Client: The target is antitoxin SocA from Caulobacter vibrioides: MPPLTQDPQSVDARAVANLLLDKAAALDIPISNLALQKLLYFAHGRFLVDKGRPLVNGFFEAWKFGPVHPVVYRCFSANGPKYIINRAIKKDILSGLHIIVSPPRDQDIHEGIERVLLTMGRMSASQLVAVSHASGGPWDVIANGPGTNLGLGLRICDKVIKDRFRFQKVSVSVPPGLGDTLEEAPPS

The starting minibinder is: MSKDLNLSGYSDESIDFMIDYAEDFGKGYDKKEGKEWAEELLENVPNPKHKKRLEEILKELEKS

The two are predicted to dock like this:
Amino acid sequence: MPPLTQDPQSVDARAVANLLLDKAAALDIPISNLALQKLLYFAHGRFLVDKGRPLVNGFFEAWKFGPVHPVVYRCFSANGPKYIINRAIKKDILSGLHIIVSPPRDQDIHEGIERVLLTMGRMSASQLVAVSHASGGPWDVIANGPGTNLGLGLRICDKVIKDRFRFQKVSVSVPPGLGDTLEEAPPS
Amino acid sequence: MSKDLNLSGYSDESIDFMIDYAEDFGKGYDKKEGKEWAEELLENVPNPKHKKRLEEILKELEKS
């Protein structure tokens, strides 16, 4: 039986967001909605490169201040610019009650989220935006490419992310002591 | 930002979230950049509800 190649192993973006927030809290890293969007994007892009499949379901859009996952953004928009203290919820089908979206258990996802938090989690909003705007990267080619002028939308599809994820090339070698300012990437 | 903004084809919901994002950025990170984005949105949104909302945001960001 051919494997389901695109999507059955991607997880609810809200579940991954809750995982990220849980791990950030354990590391004493305060997270705003803006930071959440960028960190989720970087984790997703790294996962596409490293594992060959999407980390989260849904899609990212190219907004003025970098990539955003609109479903996740909506979950936390009531916080405004404040640090997030809540978790994404859903309505349970059977009970009708609102419950917290359970974080995924997949160890590859846990490791990917831990990596993005340890390398980028304490970056400022300006730093996260600047990294997401990298020339020739996924945001740049959507936001500044000919599709924008043709009304094709702001969607940064997974193929563009996988093909253009710039940190893979910059981080091929990982010298000691560089993990405090730049995203670290595995050699593969 | 130097590129002409084209909002045709985007849903009202996506535009709502872009407006939220401009407000959040201006209030929490960089008032000048947030104001500039909100002004660019104001010039380009077709919906009067969005225009009114952006005008209120800009007024709020102008307060010291």

Consultant: Every structure and outcome here is a computer prediction, with nothing measured in a lab.

Client: What comes of changing the binder's D to N at position 24 and E to W at position 33?

Consultant: The candidate ranks lower and is dropped. Originally, D24 in helix 1 hydrogen-bonds to target Y73, and E33 in helix 2 rests against target F65. The altered binder cannot be placed reliably, so contacts offer no explanation.

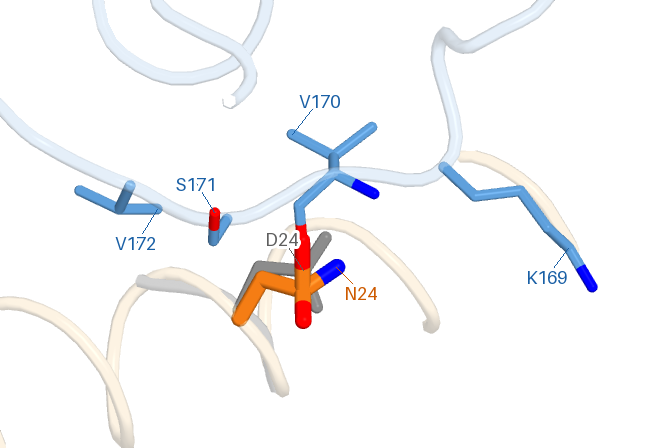
D to N at position 24, old side chain gray and new orange, overlaid near target K169 to V172 in blue. The close-ups each come from a single predicted structure, whose polar contacts are dashed; a bond that most other predictions lack is treated as absent in the text.

Client: How about N to D at position 6, F to L at position 17 and Y replacing F at position 25?

Consultant: Predicted affinity rises sharply, making this the baseline. The smaller L17 keeps target W63 and R74 but releases Y73. Y25 retains target L34 and F65, while loop residue 6 still only grazes target N149. These contacts don't explain the gain or single out a substitution.

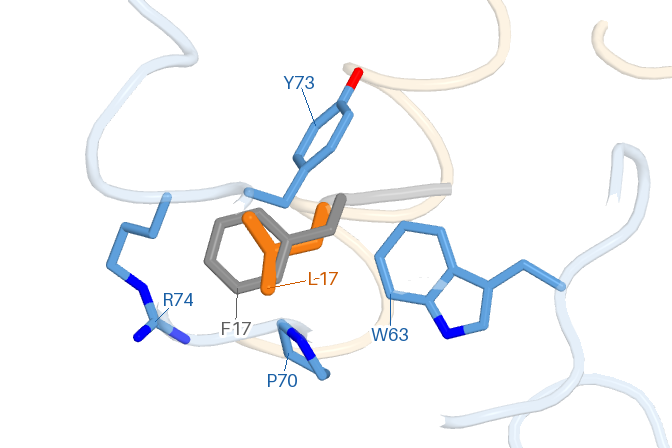
F to L at position 17, with target W63, Y73 and R74.

Client: And M to H at position 18?

Consultant: Computed binding goes up, and H18 is kept. Methionine at this helix 1 site only brushes target W63 and L152, whereas histidine settles against both. The binder's loop also gains contacts, including a backbone hydrogen bond from D6 to target L150. A compact, polar ring may fit especially well here.

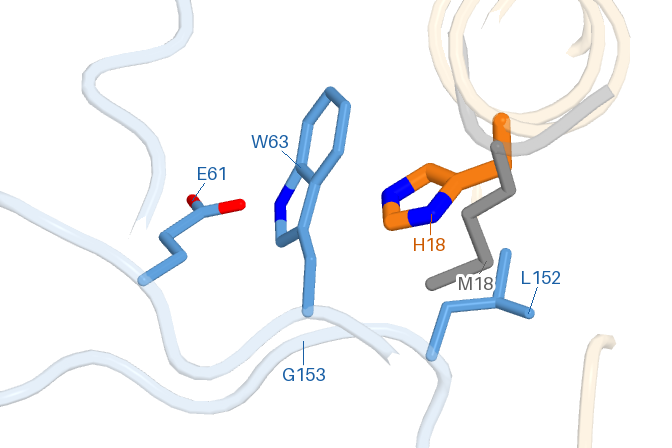
M to H at position 18, beside target W63 and L152.

Client: What does E to V at position 33 do?

Consultant: The ranking hardly moves, so E33 stays. Either side chain lies against target F65, suggesting that this contact needs no charge.

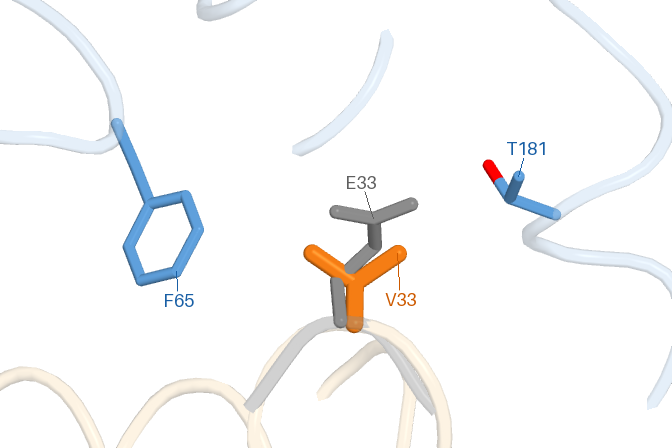
E to V at position 33, with target F65 and T181.

Client: Suppose we pair H to I at position 18 with Y to F at position 25?

Consultant: That scores far below the baseline, which stands. I18 holds target W63 but loses L152, although F25 adds target V129. The binder shifts, and several loop contacts with target L150 to L152 disappear. The two effects cannot be separated here.

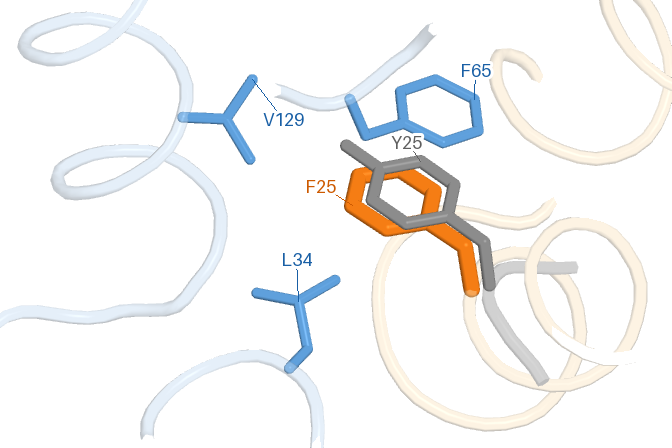
Y to F at position 25, among target L34, F65 and V129.

Client: What about Y to F at position 21?

Consultant: It is a poorer predicted binder and is set aside. This helix 1 ring keeps its neighbours, including target W63, V68 and Y73, but the hydrogen bond to target F65's backbone goes with the hydroxyl. A purely nonpolar side chain may suit this site less well.

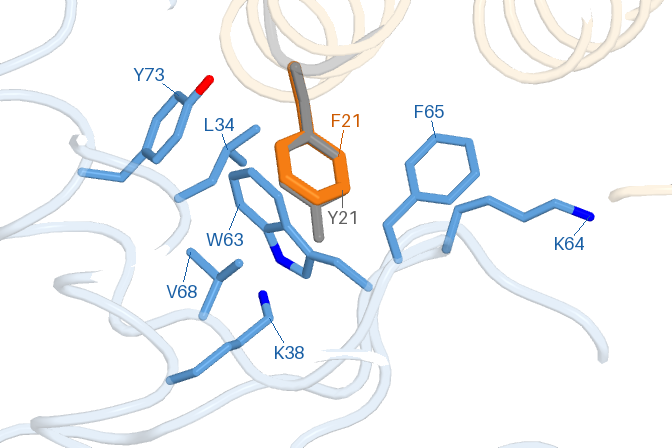
Y to F at position 21, among target W63, F65 and Y73.

Client: And Y to W at position 21?

Consultant: Predicted affinity is about level, so Y21 remains. Tryptophan also loses the bond to target F65, but its backbone gains one to target Y73. That bond, or the larger ring with its polar NH, may compensate.

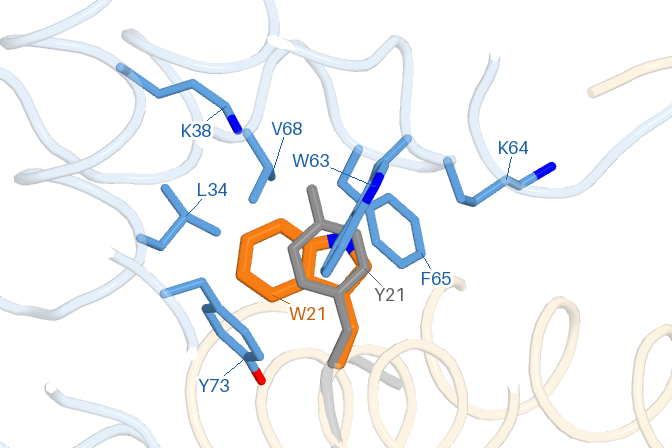
Y to W at position 21, with target W63, F65 and Y73.

Client: How do S to E at position 2, D to Q at position 6 and G to M at position 34 fare?

Consultant: Computed binding goes down steeply, and none is kept. Residue 2 has no lasting target contact either way, and Q6 loses the backbone bond to target L150. M34 in helix 2 gains a hold on target F65, but the binder shifts and its L7 leaves target L152. The disturbed loop may be responsible.

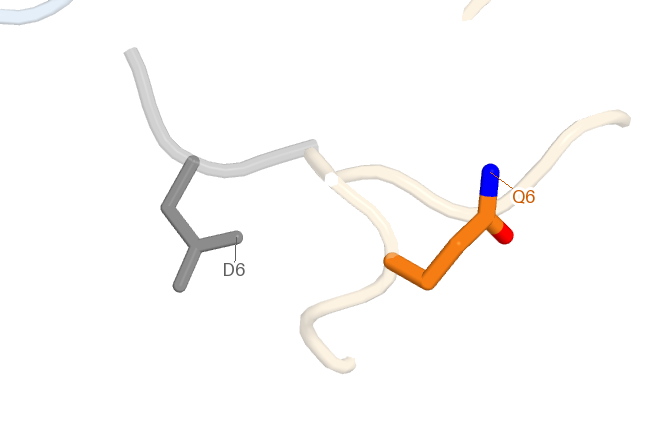
D to Q at position 6, with the old binder overlaid on the new pose.

Client: What of D to W at position 6, Y to I at position 10 and H to Y at position 18?

Consultant: This candidate scores below the baseline and is discarded. W6 trades the bond to target L150 for contact with L152. Meanwhile, I10 in the loop disengages, and Y18 keeps only target W63. Any of the three could contribute.

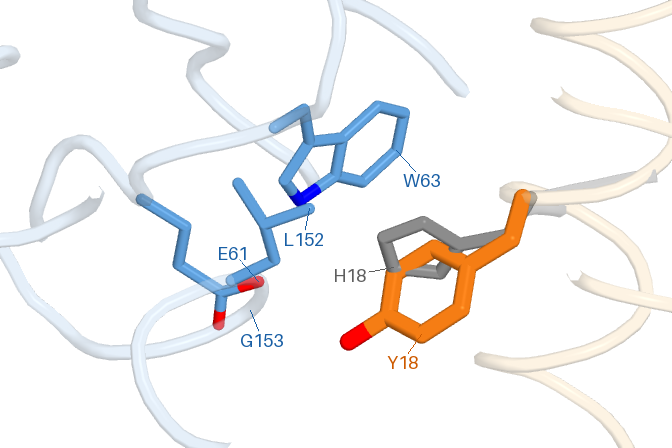
H to Y at position 18, near target W63 and L152.

Client: And H to L at position 18 alone?

Consultant: Predicted affinity falls a long way, so histidine stays. Leucine touches target W63 but misses L152, and the binder's loop contacts rearrange. Hydrophobicity alone seems a poor replacement for histidine's flat shape and polarity.

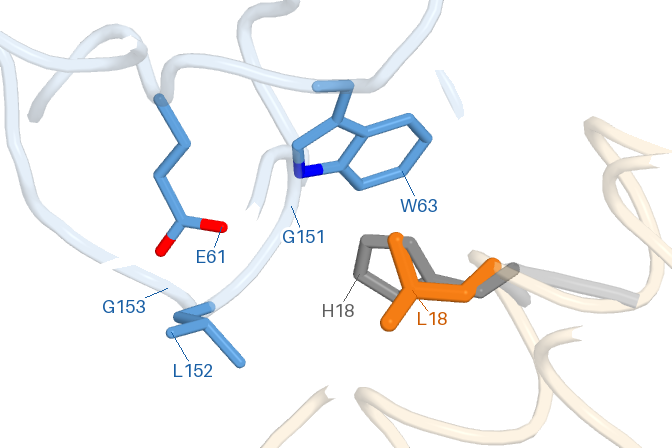
H to L at position 18, with target E61, W63 and L152.

Client: What happens with Y to I at position 21 and L to Y at position 41?

Consultant: The pair ranks far lower and is dropped. Y41 in helix 2 leans on target L152, but I21 loses target L34, K64 and F65, including the hydrogen bond. A short, nonpolar residue 21 is a plausible cause, though it is not isolated.

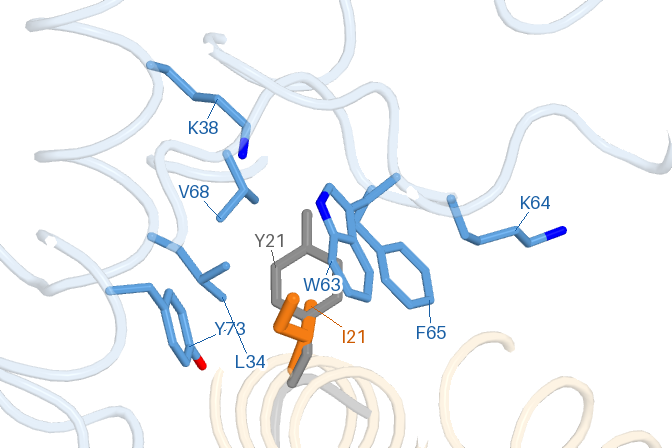
Y to I at position 21, among target W63, V68 and Y73.

Client: How does Y to E at position 29 compare?

Consultant: It scores slightly above the baseline and replaces it. Tyrosine in this helix 1 position bonds to target S32 and touches L34 and A125. Glutamate keeps A125 and hydrogen-bonds to both the backbone and side chain of target S126. Those donors suit a carboxylate, perhaps just outweighing the losses.

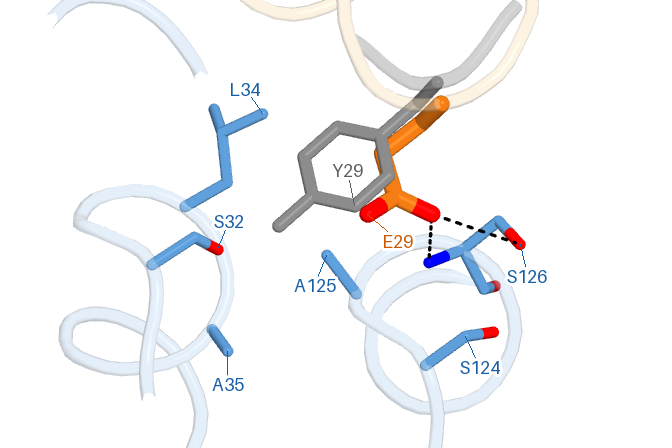
Y to E at position 29, beside target S32, A125 and S126.

Client: And K to Q at position 3?

Consultant: Computed binding is essentially unchanged, and K3 remains. Both loop residues lie against target L150, so the positive charge appears dispensable.

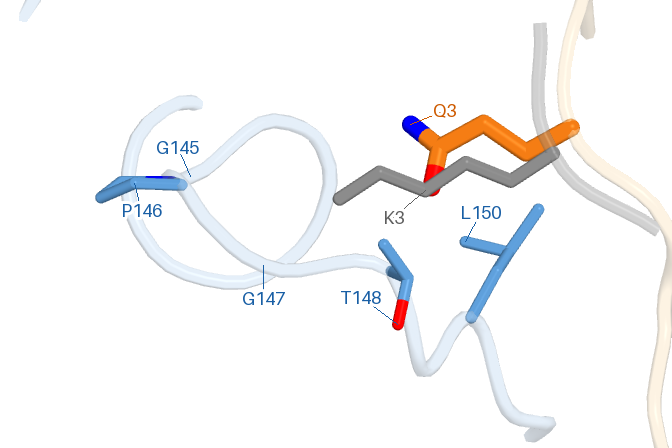
K to Q at position 3, near target T148 and L150.

Client: What about K to V at position 27, E to I at position 29 and L to F at position 41?

Consultant: They rank about even with the baseline and are not adopted. V27 and F41 make firmer contact with target P81 and L152 respectively, while I29 swaps hydrogen bonds to target S126 for packing. The nonpolar gains may offset the polar losses.

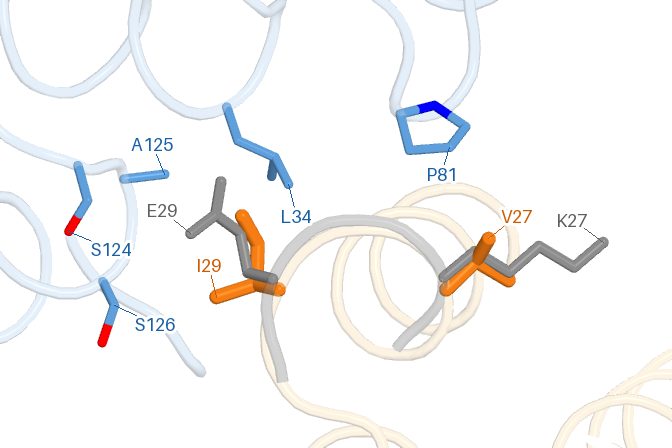
K to V at position 27 and E to I at position 29, with target L34, P81 and S126.

Client: And E to Q at position 29?

Consultant: Predicted affinity holds roughly steady, leaving E29 in place. Glutamine bonds to the backbone of target A125 and S126, so a neutral partner seems to serve as well.

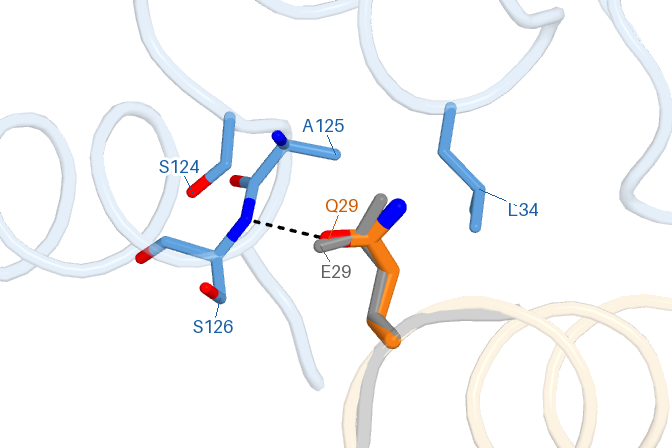
E to Q at position 29, beside target A125 and S126.

Client: What does H to I at position 18 do by itself?

Consultant: It makes a poorer predicted binder, so H18 stays. Like leucine, isoleucine keeps target W63 and loses L152, as does the binder's L7 lose its contact with L152. This again suggests a preference for the small polar ring.

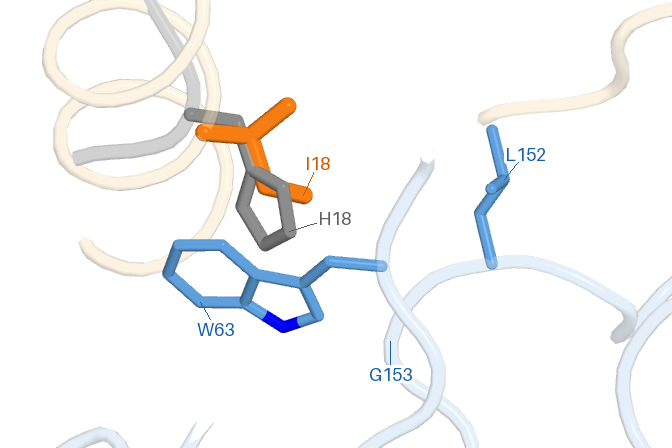
H to I at position 18, with target W63, L152 and G153.

Client: How about Y to I at position 10 with Y to E at position 21?

Consultant: The candidate ranks higher and becomes the baseline. I10 only skims target L152, losing tyrosine's hydrogen bond there, and binder H18 also leaves L152. E21 covers less surface than tyrosine but keeps the bond to target F65's backbone, while its own backbone bonds to target Y73. Binder D4 gains a backbone bond to target T148. These polar links may outweigh the lost packing, but neither substitution earns the credit alone.

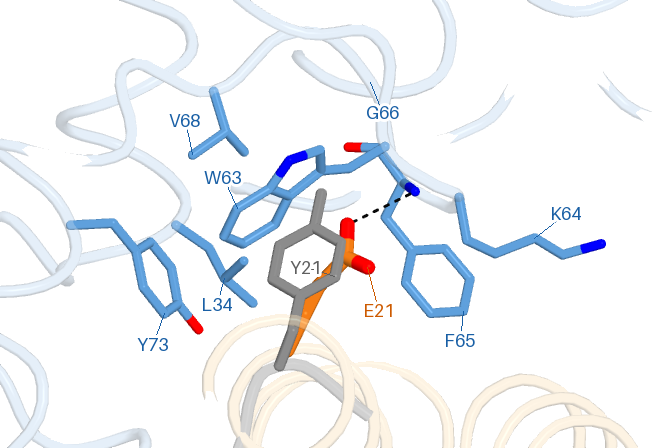
Y to E at position 21, among target W63, F65 and Y73.

Client: Which design comes out best overall?

Consultant: That one, which ranks far higher than the start and has a confidently predicted interface. It carries D6, I10, L17, H18, E21, Y25 and E29: MSKDLDLSGISDESIDLHIDEAEDYGKGEDKKEGKEWAEELLENVPNPKHKKRLEEILKELEKS

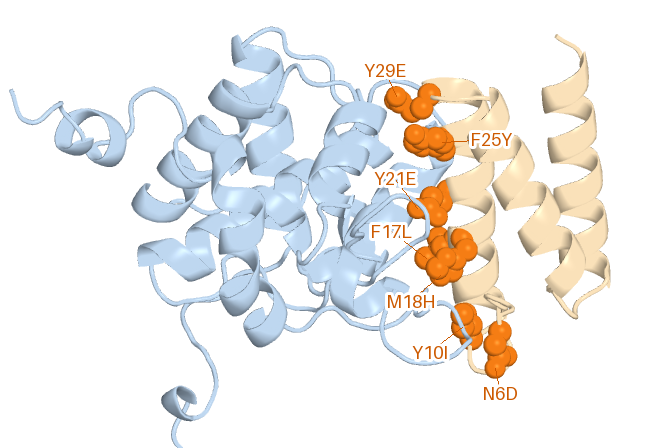
The final complex, with the target pale blue, the binder pale orange and side chains that differ from the start as orange spheres.

Client: So what does SocA want from a binder?

Consultant: The predictions favor a helix laid across target W63, F65 and Y73. The clearest preference is histidine at binder position 18, against target W63. Position 21 seems to favor side chains with a polar group: tyrosine, tryptophan, or glutamate when paired with I10. At position 29, glutamate or glutamine can hydrogen-bond to target S126, though the advantage is slight.

L17 against target W63 and R74, and Y25 against target L34 and F65, are favored only as part of a group. The modelled interface also includes E13's salt bridge to target R74, D24's bond to target Y73, W37 against target K64 and F65, and loop backbone bonds to target T148 and L150, none tested in isolation.

The predictions argue against leucine or isoleucine at position 18 and purely nonpolar residues at position 21. Even beside the target's aromatic rings, they favor packing combined with some polarity.